Reshaping a minibinder for a G-D-S-L family lipolytic protein

A glutamate on a strand, set among short loops and helices bearing further acidic side chains, marks the site considered here. The target is a G-D-S-L family lipolytic protein from Desulfovibrionaceae, possibly one domain of it. All structures and outcomes below are computed predictions, with no experimental measurement behind them.

Target sequence: MIICYFGDSLTLGYGDPSGLGWPGRVSGKLASLGVDVTSYNLGVRQDATTRMAKRWKAEAEPRRMPSREYKLVFSFGVADQSNKVAPADSLAAAEAMLTEAMDMGEVLLVGPPPVSNPETTRRIGTLSEQFAGLCERLGLPYVPVIDAMLAHPVYGKALEDGDGAHPSALGYAVLAECILESEPARDFFGLE

Starting binder, 85 residues: MLTETQKKIKKLAEQLKELKEKYKDPKKFPVEDLVEAKKSLENIIEKLQEIMDKEGVNLNRLKQQARFLLRKIKKEIREQEEAEQ

The two are predicted to dock like this:
């Protein structure tokens, strides 16, 4: 199984001293269950959805192996806020990128997590609902994480103890667990 | 003129389209109907995978759409069965 993770700094795992982020923890769990997994963390700091749409294909193609399952896991939307990307532009770029990605491999979208700023989190929440609708229309699995992470005391404290946007190792661990426990992700990764 | 493989793909795509239209809202159906839909979707997914393995064609879009509906059906089956307990 080959997995490419595309996203912004939250996919990259910025601020996690272990270097794992949530993608490393997801892949590590799969490996612990005996899955022969090769994973690539292709997160980029400050990468808005509109910028990611321009790079994902060139980065995904060389990582394919003909005899292996190929999975593409996207997570975006937080950096779109700091880059002031209009939601309509985020959705248009997401639709184009995810539609084309479905022709290359199996695709999962993980929703944007919350930040400490309440206004920004409200915008992220609205965008997450719009991504859910997009995934419904495209026939893609979607993992919303914002409500679960807002309710999680470890995640909130990790944000407060840091810069308000990037959780610590503990916050990334909680986020990875949230993703792995979700039905869409469990089905996507072939877990029971 | 369609090959035999192209005819199989077209039939599977038509079956999937019909299931997507019928089961747009799974809550409107009894468990028995949902179980039949589940079996049909599992068969479609299996056959799509077999064609990809034998012919080297890319059917990931159809397979993903079938898996998406299958997950919605399975969730509704669980919810209806839990309500009966």
């Amino acid at each position: 199984m080959i997995i490419c993770y595309f996203g912004d700094s939250l996919t990259l795992g910025y601020g996690d001293p272990s270097g794992l982020g949530w993608p490393g923890r997801v892949s590590g769990k799969l490996a612990s269950l005996g899955v022969d997994v090769t994973s690539y963390n292709l997160g980029v700091r400050q990468d808005a959805t509109t910028r990611m749409a321009k790079r994902w294909k060139a980065e995904a193609e060389p990582r394919r192996m003909p005899s292996r399952e190929y999975k593409l896991v996207f997570s975006f939307g937080v950096a779109d806020q700091s880059n002031k990307v209009a939601p309509a532009d985020s959705l248009a770029a997401a639709e184009a990128m995810l539609t084309e990605a479905m022709d290359m491999g199996e695709v999962l979208l993980v929703g944007p997590p919350p930040v400490s700023n309440p206004e920004t989190t409200r915008r992220i929440g609205t965008l997450s609902e719009q991504f859910a609708g997009l995934c419904e229309r495209l026939g893609l699995p979607y993992v919303p994480v914002i409500d679960a992470m807002l309710a999680h005391p470890v995640y909130g404290k990790a944000l407060e103890d840091g810069d308000g946007a990037h959780p610590s190792a503990l916050g990334y661990a909680v986020l990875a667990e949230c993703i792995l426990e979700s039905e869409p992700a469990r089905d996507f990764f072939g877990l029971e | 003129m369609l090959t035999e493989t192209q005819k199989k793909i077209k039939k599977l795509a038509e079956q999937l389209k019909e299931l997507k239209e019928k089961y747009k809202d799974p809550k409107k159906f009894p468990v028995e109907d949902l179980v039949e839909a589940k079996k049909s979707l599992e068969n479609i997914i299996e056959k799509l995978q077999e064609i990809m393995d034998k012919e080297g064609v890319n059917l990931n879009r159809l397979k993903q759409q079938a898996r998406f509906l299958l997950r919605k059906i399975k969730k509704e089956i669980r919810e209806q069965e839990e309500a009966e307990q």

That glutamate is the target's E106. The binder faces it with helix 3, which runs from target residues T99 to D103, past the G139 to P141 loop, and on to E183 and D187. Each candidate is made from the best design so far and compared with it.

Q: Binder R67, in helix 3, forms a salt bridge with target E106 and a hydrogen bond to the D187 backbone, but lies near the target's positively charged K71. What does R67L do?

A: The candidate performs about the same in silico and is not kept. Leucine rests against E106, and binder K74 gains a salt bridge to target D187, while binder K72 loses its bridge to E136. Relief from charge repulsion may help offset the lost bonds.

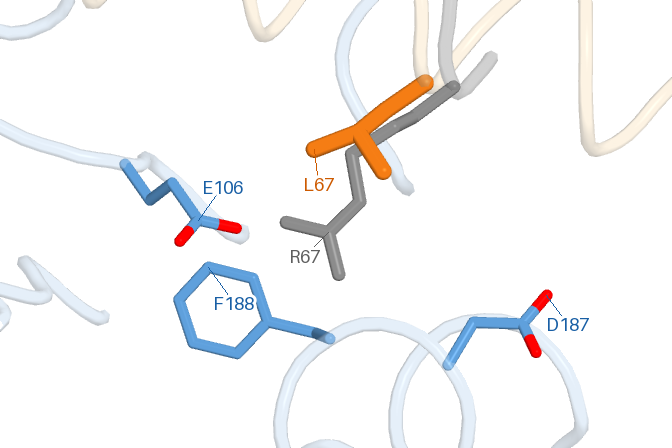
R67L beside target E106, D187 and F188, with the old side chain gray, the new one orange and target residues blue. Only one of the repeated predictions is pictured each time, with dashes for its possible hydrogen bonds; some don't hold up in repeat predictions, and the text doesn't count them.

Q: Binder Q64, a helical turn earlier, also lies against target E106. How does Q64K fare?

A: It underperforms the starting design in silico and is dropped. No reliable bound arrangement emerges, so the reason is uncertain, but a long, charged side chain may fit poorly here.

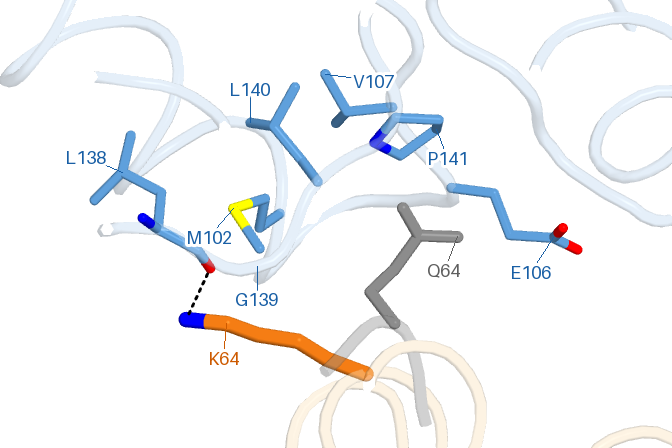
Q64K among target M102, E106, V107 and L138 to P141.

Q: Farther along helix 3, R71 touches target P141, E183 and P184, and R78 pairs with E183. What follows from R71S with R78K?

A: The pair roughly matches the start in silico and is set aside. S71 hydrogen-bonds to target D187, K78 preserves the E183 salt bridge, and binder K74 pairs with D187. These contacts may compensate for the arginine's lost packing.

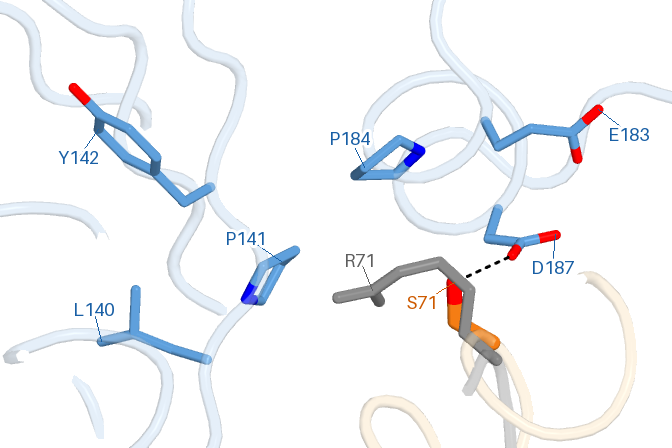
R71S near target P141, E183, P184 and D187.

Q: Binder F68, midway along helix 3, covers target E136, G139 and L140. What happens with F68I?

A: In silico, the mutation underperforms, and phenylalanine stays. The binder cannot be placed with confidence. Isoleucine branches right beside the backbone, which may suit this loop less well than a flat ring.

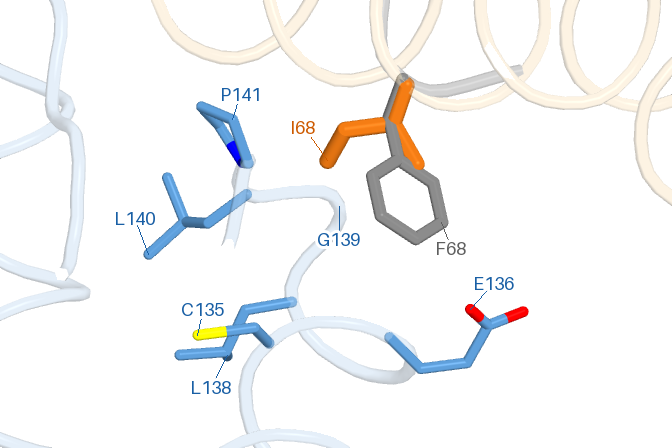
F68I, overlaid on the earlier design's pose, near target E136, G139 and L140.

Q: What about F68L, against the same target E136, G139 and L140?

A: Leucine also underperforms in silico and is discarded, again without a dependable pose. Hydrophobicity alone seems insufficient here, and both branched side chains may have an awkward shape for the surface.

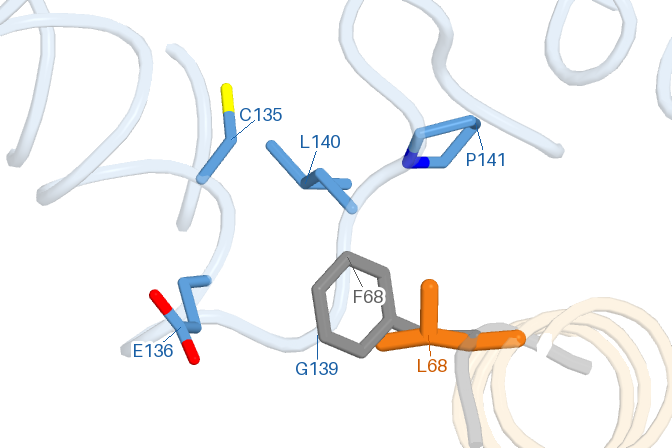
F68L near target C135, E136 and G139 to P141.

Q: Binder Q64 leans on target E106, and binder R78 bridges to E183. What comes of Q64N with R78K?

A: This candidate outperforms the start in silico by a wide margin, and both mutations are carried forward. N64 hydrogen-bonds to the backbone of target M102 and G105, binder N60 shifts from G105 to D103, and K78 has no lasting contact. The shorter amide plausibly lines up better with the target backbone, although the paired change prevents crediting it alone.

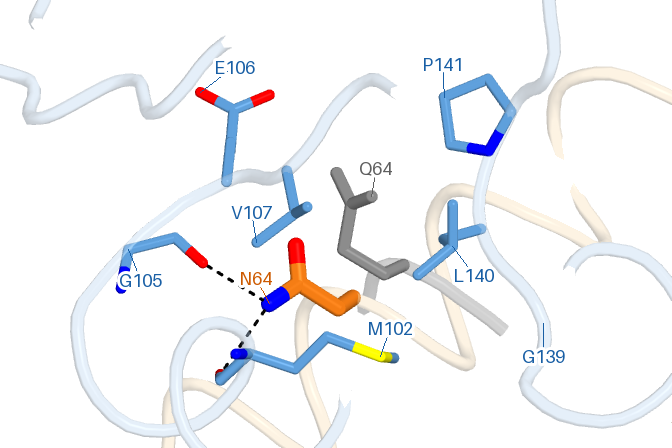
Q64N beside target M102, G105, E106 and V107.

Q: In this new background, binder F68 still meets target E136, G139 and L140. How does F68E do?

A: It outperforms the best design so far in silico and replaces it. E68 lies along target G139, L140 and P141, away from E136, while binder N64 adds packing on M102 and a hydrogen bond to the V107 backbone. An unbranched, flexible side chain may follow the loop and let the helix settle closer.

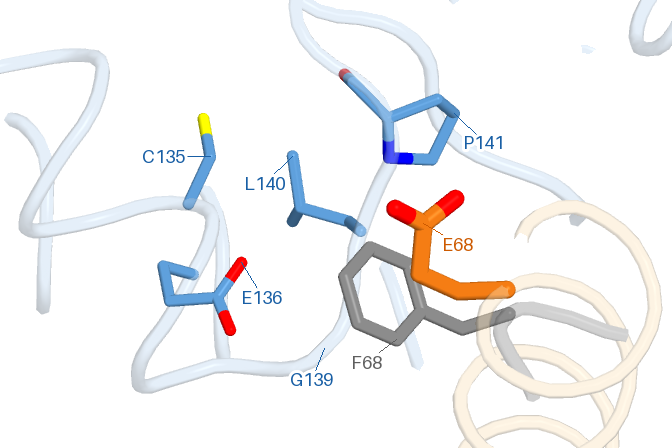
F68E beside target E136, G139, L140 and P141.

Q: Binder R67 now both packs against target E106 and forms a salt bridge with it. What is the effect of R67N?

A: The candidate underperforms badly in silico, so arginine remains. N67 keeps only a hydrogen bond to E106, and binder N64 and E68 lose their contacts with target V107 and L140, respectively. Since leucine is tolerated in the starting design, lost packing may matter as well as lost charge.

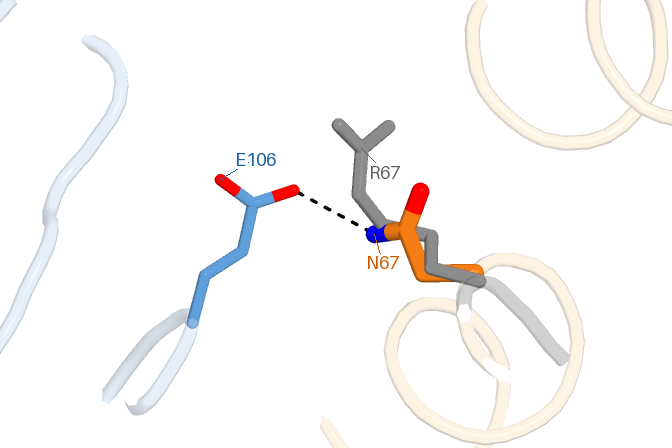
R67N next to target E106.

Q: Binder E68 follows target G139 to P141, while binder K78 has no regular partner. What do E68F and K78R do together?

A: They underperform in silico and are not adopted. R78 bridges to target E183 and E192, and F68 returns to E136, G139 and L140. However, binder R61 and N64 stop packing on target M102, and N64 loses its V107 bond. Salt bridges at the edge apparently do not repay a looser center.

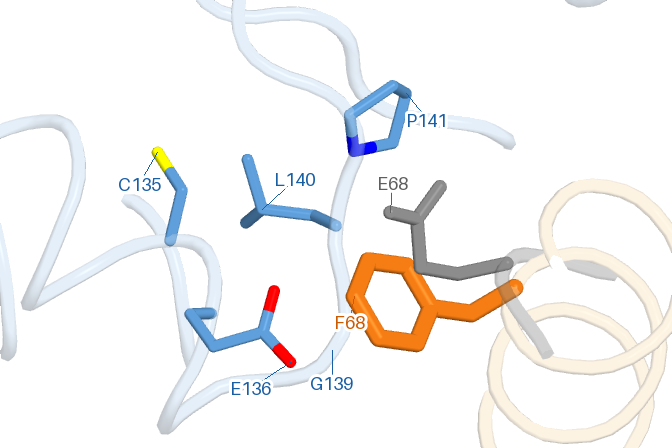
E68F near target E136 and G139 to P141.

Q: Binder V57, in the loop before helix 3, makes no persistent target contact, whereas E68 touches target G139 to P141. How does V57Q with E68F compare?

A: This combination underperforms heavily in silico and is rejected. With no trustworthy pose, the contacts cannot show how much each mutation contributes.

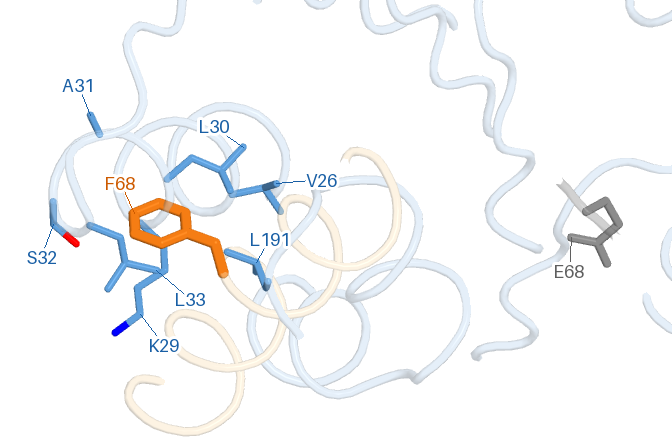
E68F, with the variant overlaid on the earlier design's pose and target V26, K29 to L33 and L191 drawn.

Q: What does V57Q do alone, at that loop position with no steady target partner?

A: By itself it also underperforms greatly in silico, leaving the binder's placement uncertain, and valine is retained. Interface contacts do not explain this. Valine may support the binder's own fold or the loop that positions helix 3.

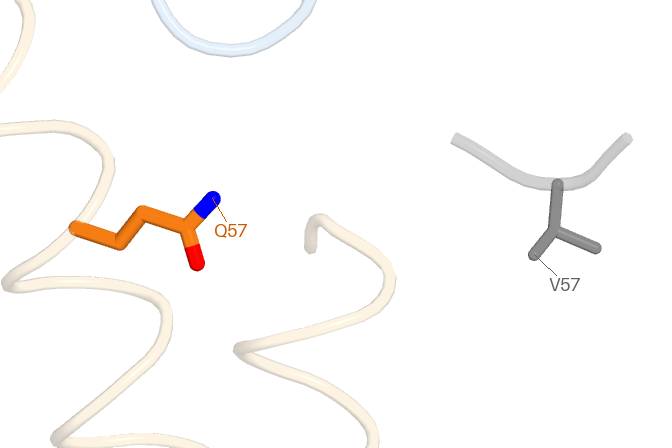
V57Q, overlaid on the earlier design's pose, with no target residue close enough to draw.

Q: Binder E68 lies on target G139 to P141, and binder R71 touches E183, P184 and D187, with a salt bridge to E183. What results from E68F with R71F?

A: The best design so far holds, as this candidate underperforms in silico. F68 spans target E136 and the loop, and F71 keeps the arginine's neighbors, but the salt bridge disappears, as does binder K75's contact with E183. A ring may suit that acidic patch poorly, though neither mutation is isolated here.

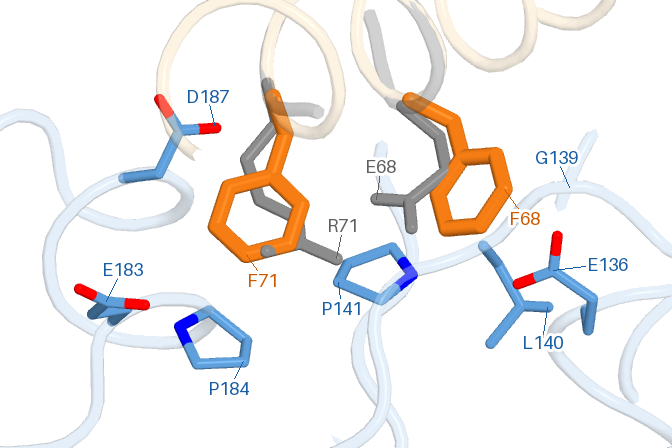
E68F and R71F near target E136, G139 to P141, E183, P184 and D187.

Q: Binder loop residue N58 hydrogen-bonds to the target D103 backbone. R61, in helix 3, bonds to the backbone of target T99 and M102, packs against M102 and D103, and pairs with D103's charge. How do N58T and R61Q fare?

A: Together they underperform in silico, and neither is kept. The backbone bonds and packing survive, but Q61 offers D103 a neutral hydrogen bond in place of the salt bridge. That loss is a plausible cause, though threonine could also alter the loop.

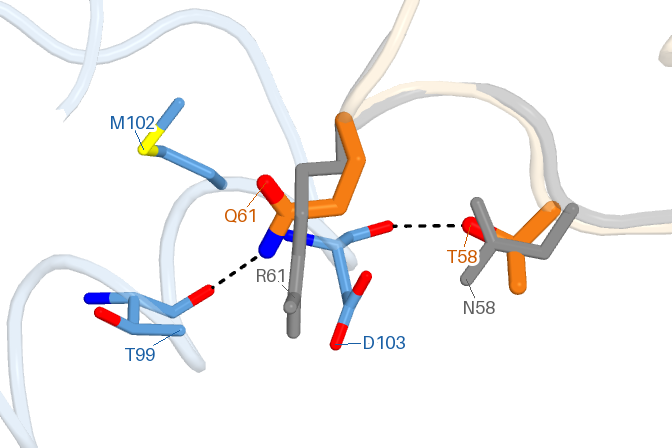
R61Q and N58T beside target T99, M102 and D103.

Q: What if binder N58, with its bond to the target D103 backbone, undergoes N58E?

A: The candidate underperforms sharply in silico and is abandoned, with no credible pose. Glutamate cannot donate a hydrogen bond as asparagine and threonine can, and its charge probably repels D103.

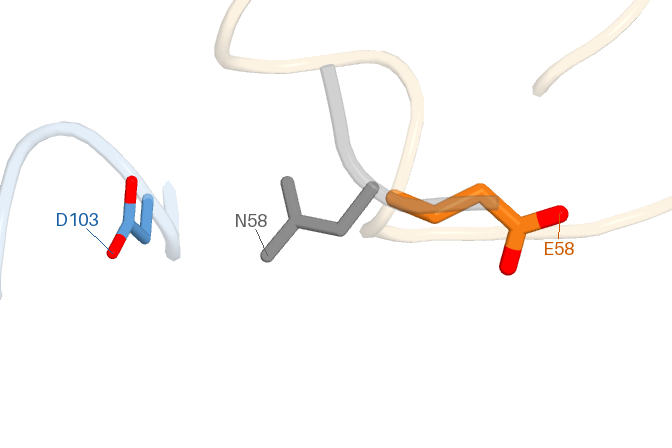
N58E next to target D103.

Q: Binder N60, early in helix 3, touches target D103 and bonds to its backbone, while binder R67 packs and pairs with E106. What do N60M and R67K bring?

A: The pair outperforms the best design so far in silico, and both are kept. M60 gives up the hydrogen bond but stretches across target D103, G105 and E106. K67 preserves the packing and salt bridge with E106, despite lying near target K71. Methionine's broader coverage may explain the gain, but the two effects are not separated.

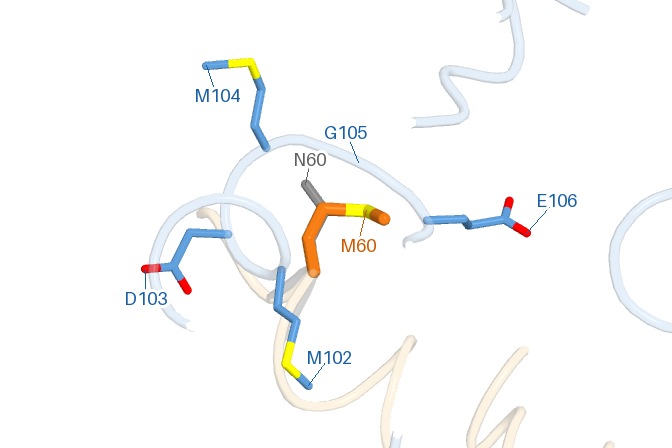
N60M alongside target M102 to E106.

The best design overall carries N60M, Q64N, R67K, F68E and R78K. It far outperforms the start in silico, and its interface is predicted with confidence.

Final binder: MLTETQKKIKKLAEQLKELKEKYKDPKKFPVEDLVEAKKSLENIIEKLQEIMDKEGVNLMRLKNQAKELLRKIKKEIKEQEEAEQ

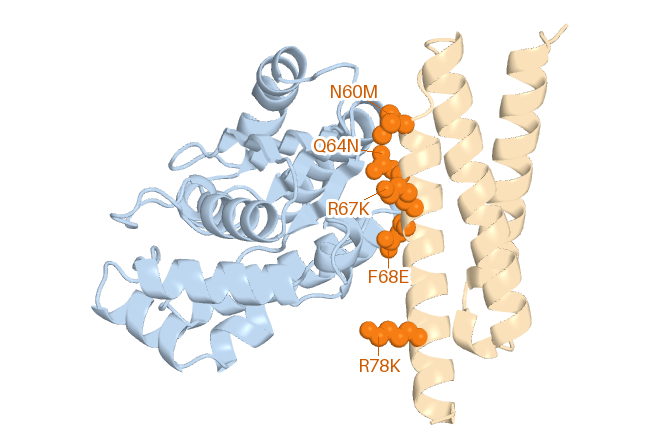
The final complex, with the target pale blue, the binder pale orange and side chains that differ from the start as orange spheres.

Against this target, the predictions favor a helix that hydrogen-bonds to the exposed backbone between T99 and V107. On the binder, that means a donor such as asparagine at 58, arginine at 61 to pair with target D103, and a short amide at 64. They also favor methionine at 60 together with lysine at 67, both lying against target E106, and an unbranched glutamate at 68 along the target's G139 to P141 loop. Positive binder side chains at 71, 72 and 74 meet target E183, E136 and D187, while a salt bridge from 78 appears dispensable.

The predictions disfavor an acid at binder position 58, lysine at 64, a short polar side chain at 67 and branched aliphatic residues at 68. They also argue against replacing binder V57 with a polar residue such as glutamine, even though it makes no steady contact with the target.